# An antibody Fv against ABC-three component system middle component 6

The starting design is an antibody Fv that sits on a largely helical surface of ABC-three component system middle component 6, from Vibrionaceae. All structures and binding effects here are computed, and none is measured.

Target: MYKLIETSENIEYSLPVIGANIITIIKSSKKRMTVYELLNKISKNHPSYGENRVMQSLVFLYAINAIDLKEPYIEVSDDN

Starting design: VH: QITLKESGPTLVKPTQTLTLTCTVSGFSIILLIFHWIRQPPGKALEWLGVIWRSGKTDYNAAFMSRLTITKDNSKNQVVLTMNNMDPVDTATYYCARDLYGLGVMDYWGQGTLVTVSS VL: DIQMTQSPSSLSASVGDRVTITCKASQDIYNKLAWYQQKPGKAPKLLIYDATTLQTGVPDRFSGSGYGTDFTFTISSLQPEDIATYFCQQAYSLPLTFGQGTKLEIK

H: and L: mark the binder's heavy and light chains, and unprefixed residues belong to the target. Numbering is sequential along each chain.

In CDR-H1, H:Phe27 rests against Glu51, Asn52 and Met55, while H:Ser28, H:Ile30 and H:Leu31 together cover Leu58, Val59 and Tyr62. From CDR-H2, H:Arg53 lies across Val35 and Leu69 and forms a salt bridge with Glu71. CDR-H3 places H:Tyr100 among Val35, Tyr36, Leu39, Glu51 and Met55, and pairs H:Arg97 with Glu51. H:Leu102 and L:Tyr49 also meet Tyr36.

## Step 1. H:serine 28 to isoleucine

This replacement is flagged as making little difference to predicted affinity. Isoleucine touches Val59, as serine does. H:Ile30 also reaches Val59, and the H:Gly26 backbone gains a hydrogen bond to Asn52, but the additions bring no evident benefit. Serine stays.

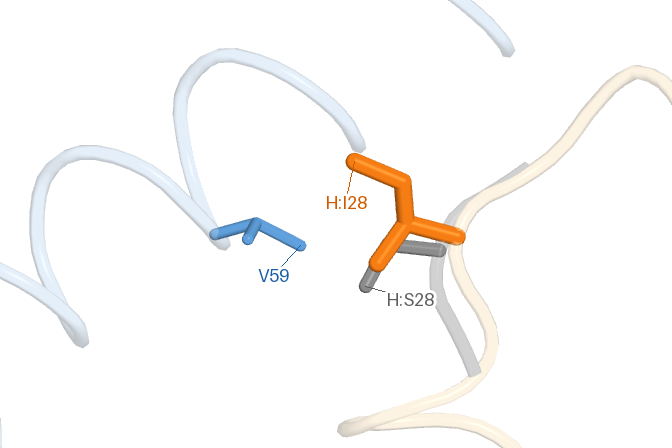
H:serine 28 to isoleucine beside Val59, with the old side chain gray, the new one orange and target residues blue. Each close-up shows one of several predicted models, with close polar atoms joined by dashes; the description keeps to bonds found in a majority of the models.

## Step 2. H:glycine 26 to threonine, H:phenylalanine 27 to leucine, H:tyrosine 100 to serine

Built into the parent sequence (the best design so far), these replacements greatly loosen predicted binding and are discarded. Beforehand, H:Gly26 only grazes Asn52, but both aromatic rings pack against Glu51 and Met55, and H:Tyr100 hydrogen-bonds to Glu51. The variant cannot be placed reliably. Losing the rings is a plausible cause, though no replacement is isolated.

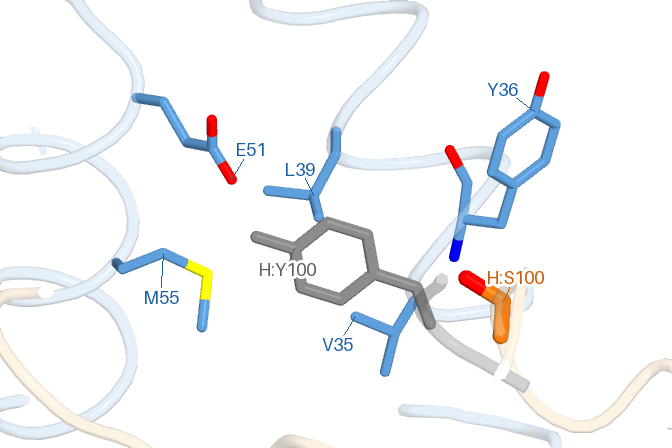
H:tyrosine 100 to serine, with Val35, Tyr36, Leu39, Glu51 and Met55.

## Step 3. H:leucine 102 to alanine

In this variant, modelled binding is weaker than in the parent sequence. Leucine lies against Tyr36, and alanine's methyl group is probably too short to substitute, although the variant's position is uncertain. Leucine is retained.

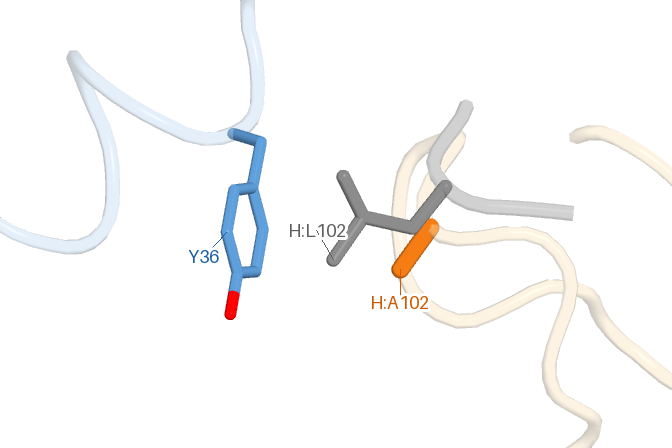
H:leucine 102 to alanine beside Tyr36.

## Step 4. L:tyrosine 49 to alanine

Per the model, binding after this replacement hardly moves. The framework tyrosine's hydrogen bond to Tyr36 disappears, as does the contact between H:Ser28 and Val59. Neither seems essential here, and the parent sequence stands.

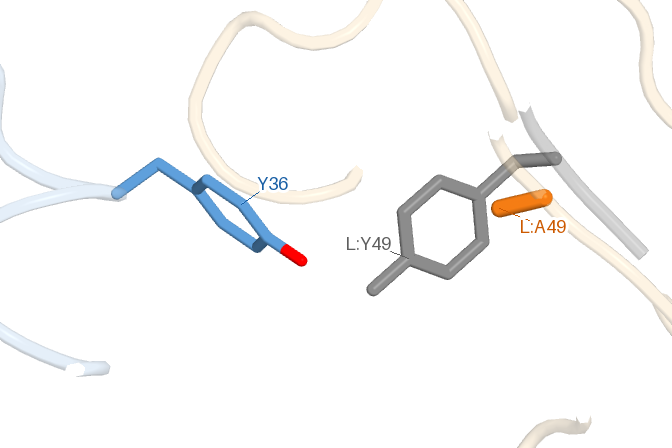
L:tyrosine 49 to alanine beside Tyr36.

## Step 5. L:tyrosine 30 to serine

The prediction flags an affinity gain, and serine is carried forward. Neither residue makes steady target contact from this CDR-L1 position. Elsewhere, H:Asp106, previously close to Glu51, no longer sits beside it. Less repulsion between these negative charges may be an indirect benefit.

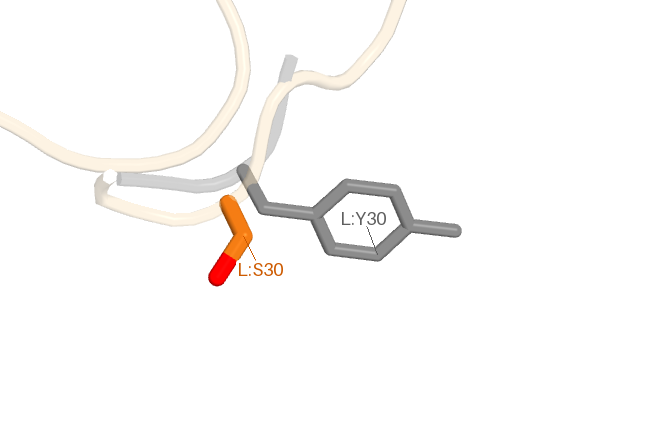
L:tyrosine 30 to serine, with no target residue near enough to draw.

## Step 6. H:serine 28 to threonine

Introduced into the parent sequence, threonine tightens predicted binding and is kept. Serine by now only brushes Val59, whereas threonine packs against it. H:Ile30 also reaches Val59, and H:Phe27 trades Glu51 for Gln56 and Val59.

Threonine adds a methyl group while keeping a hydroxyl. That combination may matter, since the purely nonpolar isoleucine brings no gain in step 1, albeit in an earlier background.

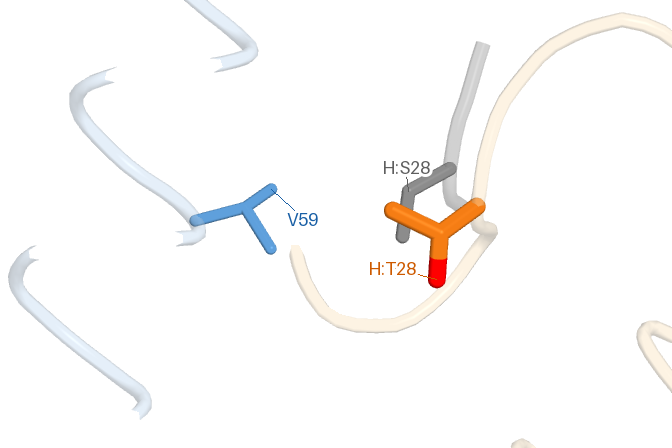
H:serine 28 to threonine beside Val59.

## Step 7. H:leucine 102 to tryptophan

In the tryptophan variant, expected binding is far weaker than in the parent sequence. Leucine's fit against Tyr36 gives way to a complex with no dependable arrangement, perhaps because the indole ring is too bulky. The replacement is dropped.

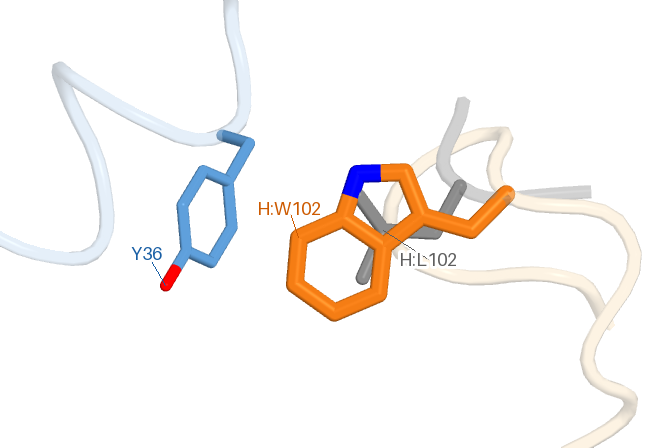
H:leucine 102 to tryptophan beside Tyr36.

## Step 8. H:isoleucine 33 to arginine

According to the model, binding falls steeply, so isoleucine remains. It makes only glancing contact with Glu71. Arginine might seem a natural partner for that acid, but no trustworthy pose emerges. A long, charged side chain may disturb the packing around CDR-H1.

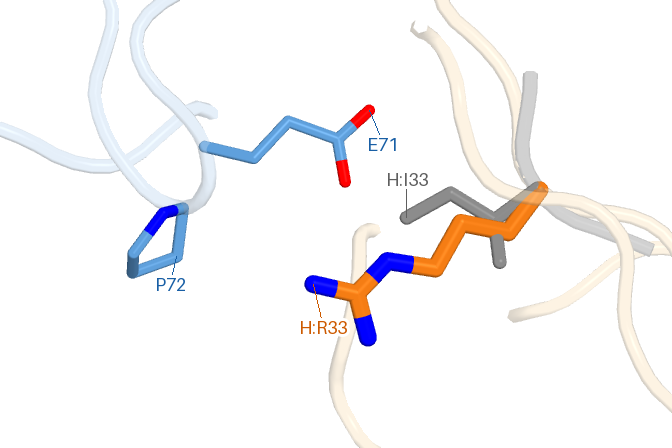
H:isoleucine 33 to arginine, with Glu71 and Pro72.

## Step 9. H:arginine 53 to methionine

This replacement registers as a predicted affinity gain and joins the parent sequence. Methionine keeps the contacts with Val35 and Leu69, and exchanges the Glu71 salt bridge for packing and a backbone hydrogen bond. H:Ser54 gains hydrogen bonds to Glu71 and H:Leu99 meets Tyr36, although the contacts that H:Phe27 and H:Ile30 gain in step 6 lapse.

A flexible, uncharged side chain plausibly suits the nonpolar Val35 and Leu69, while hydrogen bonds still give Glu71 polar partners.

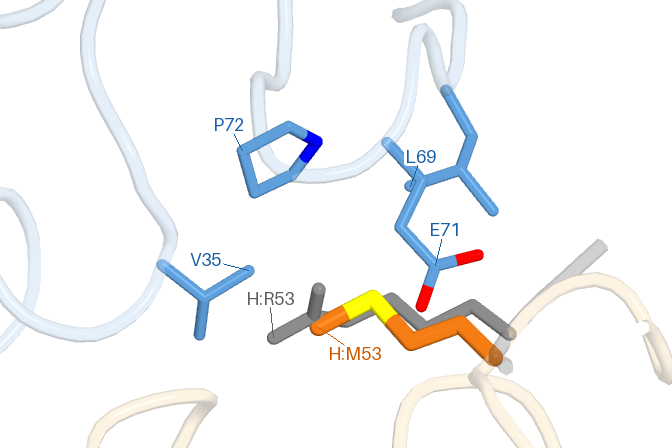
H:arginine 53 to methionine, with Val35, Leu69, Glu71 and Pro72.

## Step 10. H:leucine 102 to tyrosine

Placed in the parent sequence, tyrosine sharply loosens computed binding and is set aside. It still packs against Tyr36, and H:Ile30 regains Val59, so the contacts do not explain the loss. Taken with alanine and tryptophan, it suggests that this position prefers a medium-sized aliphatic side chain.

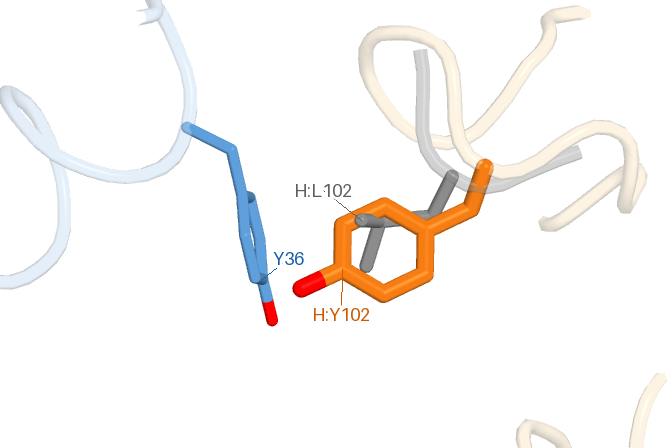
H:leucine 102 to tyrosine beside Tyr36.

## Step 11. H:threonine 28 to serine, H:methionine 53 to arginine, H:methionine 105 to phenylalanine

In this variant, predicted binding is much weaker than in the parent sequence, which is retained. H:Ser28 still touches Val59, and neither residue at H:105 steadily contacts the target. H:Arg53 restores its salt bridge, but the hydrogen bonds from H:Met53 and H:Ser54 to Glu71 vanish, and H:Leu99 leaves Tyr36. Undoing two earlier gains probably contributes, though the phenylalanine's share is unknown.

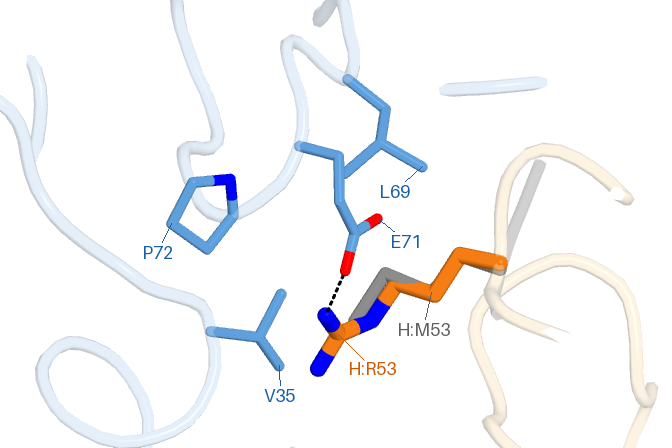
H:methionine 53 to arginine, with Val35, Leu69, Glu71 and Pro72.

## Step 12. H:tyrosine 100 to threonine

Per the model, binding drops a long way, and tyrosine stays. Its ring spans Val35, Tyr36, Leu39, Glu51 and Met55, with a hydrogen bond to Glu51, whereas threonine merely skims Thr34.

The binder shifts. CDR-H1 gains contacts, but H:Met53 leaves Val35, H:Leu102 leaves Tyr36, and the H:Arg97 salt bridge breaks. The tyrosine therefore appears to anchor the surrounding interface.

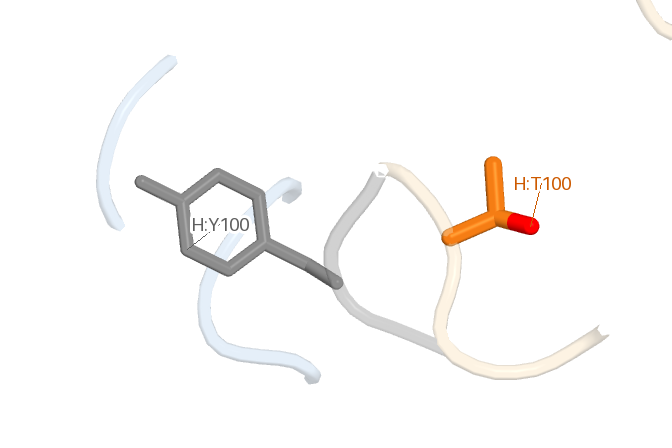
H:tyrosine 100 to threonine, with the old binder laid onto the new pose and no target residue near enough to draw.

## Step 13. H:serine 54 to glycine, H:leucine 99 to phenylalanine, L:tyrosine 49 to arginine

This set is flagged as a predicted affinity gain, and all three replacements are carried forward. H:Gly54 keeps the backbone hydrogen bond to Glu71 while losing serine's side-chain bond. Like their predecessors, H:Phe99 packs against Tyr36 and L:Arg49 hydrogen-bonds to it. H:Phe27 recovers Gln56 and Val59.

Glycine may ease the loop's turn, and phenylalanine may offer Tyr36 a broader surface, but their effects cannot be separated from each other or from arginine's.

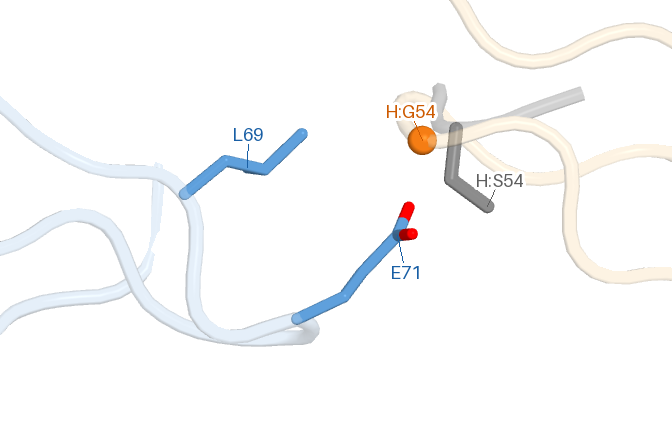
H:serine 54 to glycine, with Leu69 and Glu71.

## Step 14. H:leucine 31 to valine

Engineered into the parent sequence, valine loosens modelled binding and is not kept. Leucine reaches Leu58, Val59 and Tyr62, but valine reaches only Val59. The H:Arg97 salt bridge to Glu51 is also lost. This hydrophobic patch seems to need leucine's length.

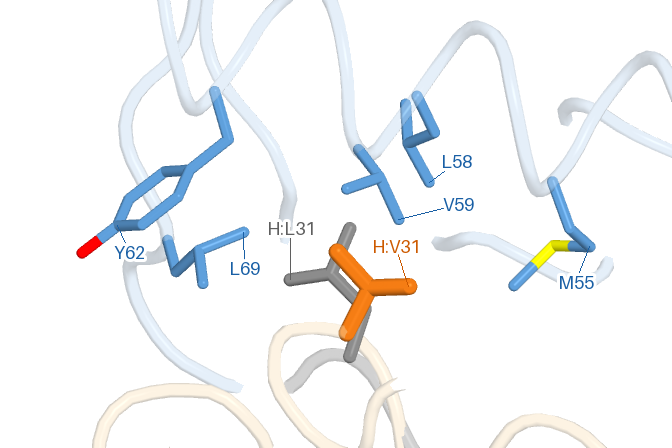
H:leucine 31 to valine, with Met55, Leu58, Val59, Tyr62 and Leu69.

## Step 15. L:threonine 52 to serine

In the serine variant, predicted binding is about as strong as in the parent sequence, so threonine remains. Neither residue steadily engages the target from CDR-L2, and a new contact between H:Leu31 and Leu69 makes no apparent difference.

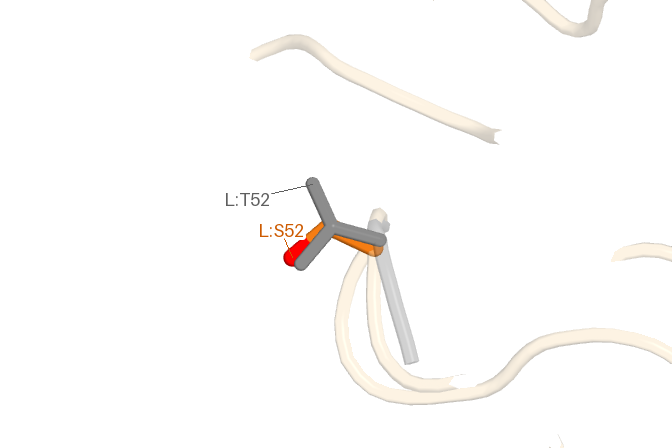
L:threonine 52 to serine, with no target residue near enough to draw.

## Step 16. H:tyrosine 100 to leucine

By the model's estimate, binding moves sharply downward, and the replacement is rejected. No reliable placement is found. Leucine offers neither tyrosine's broad ring nor its hydroxyl for Glu51, which suggests that hydrophobicity alone is insufficient here.

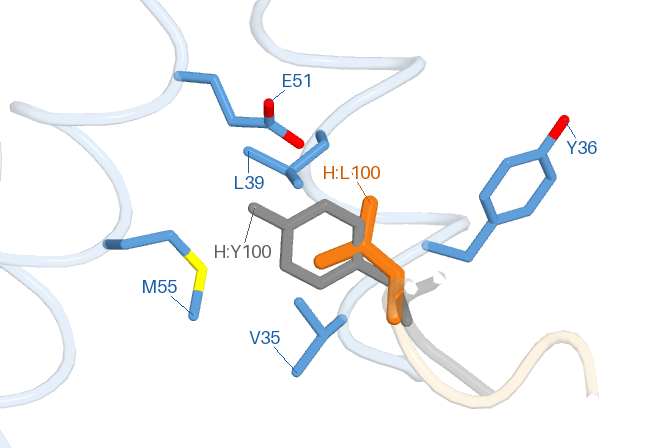
H:tyrosine 100 to leucine, with Val35, Tyr36, Leu39, Glu51 and Met55.

## Step 17. H:methionine 53 to arginine, H:glycine 54 to lysine, H:phenylalanine 99 to leucine

The prediction flags a large affinity loss, leaving the parent sequence unchanged. Despite their positive charges, neither new CDR-H2 residue pairs with Glu71. H:Arg53 keeps only Val35 and Leu69, while H:Lys54 packs against Leu69 and hydrogen-bonds to its backbone. H:Trp52 loses Glu71 too.

H:Leu99 meets Glu51 and Met55 instead of Tyr36, H:Arg97 swaps its salt bridge for a hydrogen bond to Asn52, and H:Phe27 leaves Val59. Any of these disruptions could contribute.

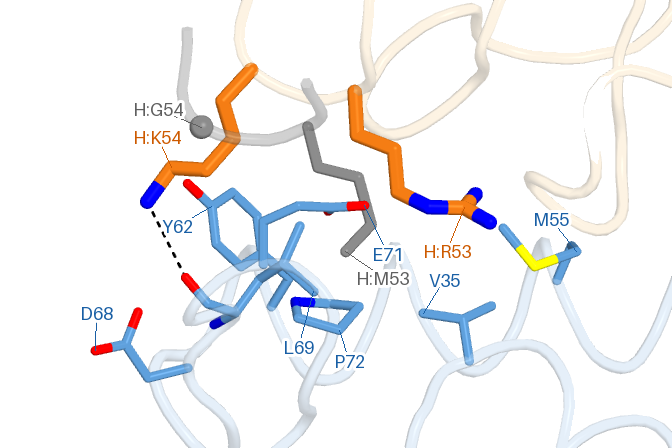
H:methionine 53 to arginine and H:glycine 54 to lysine, with target residues including Val35, Leu69 and Glu71.

## Step 18. H:leucine 31 to isoleucine, H:phenylalanine 99 to methionine, L:arginine 49 to lysine

Added to the parent sequence, these replacements greatly weaken predicted binding and are discarded. H:Ile31 keeps Leu58 and Val59 and gains Met55 and Leu69, but loses Tyr62. H:Met99 has no steady contact, and L:Lys49 scarcely reaches Tyr36. Each change looks conservative, yet together they reduce contact with both target tyrosines, which may explain the loss.

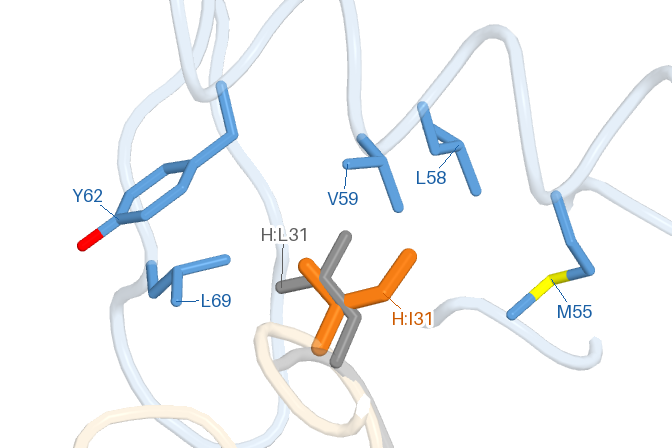
H:leucine 31 to isoleucine, with Met55, Leu58, Val59, Tyr62 and Leu69.

## The resulting design

The best design comes from step 13. It differs from the start by H:Thr28, H:Met53, H:Gly54, H:Phe99, L:Ser30 and L:Arg49. Its predicted binding is far better than the starting design's, and its interface is modelled with confidence.

Final design: VH: QITLKESGPTLVKPTQTLTLTCTVSGFTIILLIFHWIRQPPGKALEWLGVIWMGGKTDYNAAFMSRLTITKDNSKNQVVLTMNNMDPVDTATYYCARDFYGLGVMDYWGQGTLVTVSS VL: DIQMTQSPSSLSASVGDRVTITCKASQDISNKLAWYQQKPGKAPKLLIRDATTLQTGVPDRFSGSGYGTDFTFTISSLQPEDIATYFCQQAYSLPLTFGQGTKLEIK

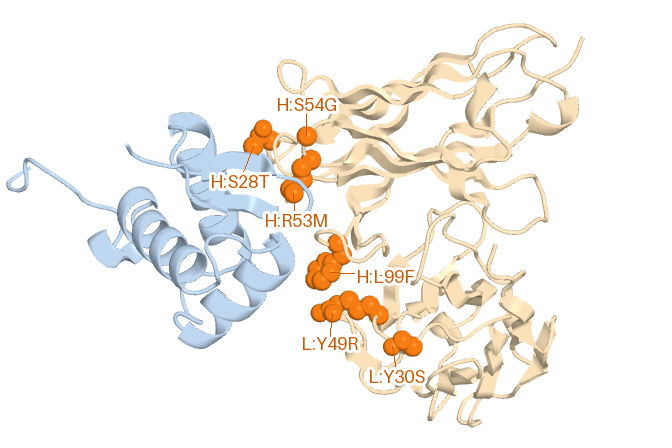
The whole final complex, with the target pale blue, the binder pale orange and side chains that differ from the start as orange spheres.

## What this target wants from a binder

The predictions favor tyrosine at H:100, packed among Val35, Tyr36, Leu39 and Met55 and hydrogen-bonded to Glu51, with H:Arg97 supplying a countercharge. Beside Tyr36 they favor leucine at H:102. H:Phe99 and L:Arg49 also fit there, though their support comes only from combined replacements.

Along Leu58, Val59 and Tyr62, the preferred arrangement has leucine at H:31 and threonine at H:28, with H:Phe27 alongside. Near Val35 and Leu69 it has uncharged methionine at H:53, with backbone hydrogen bonds holding Glu71. Serine is favored at L:30 despite making no steady contact.

The predictions argue against threonine or leucine at H:100, alanine or large aromatics at H:102, a shorter side chain at H:31, and adding positive charge at H:33 or in CDR-H2 simply because Glu71 is nearby.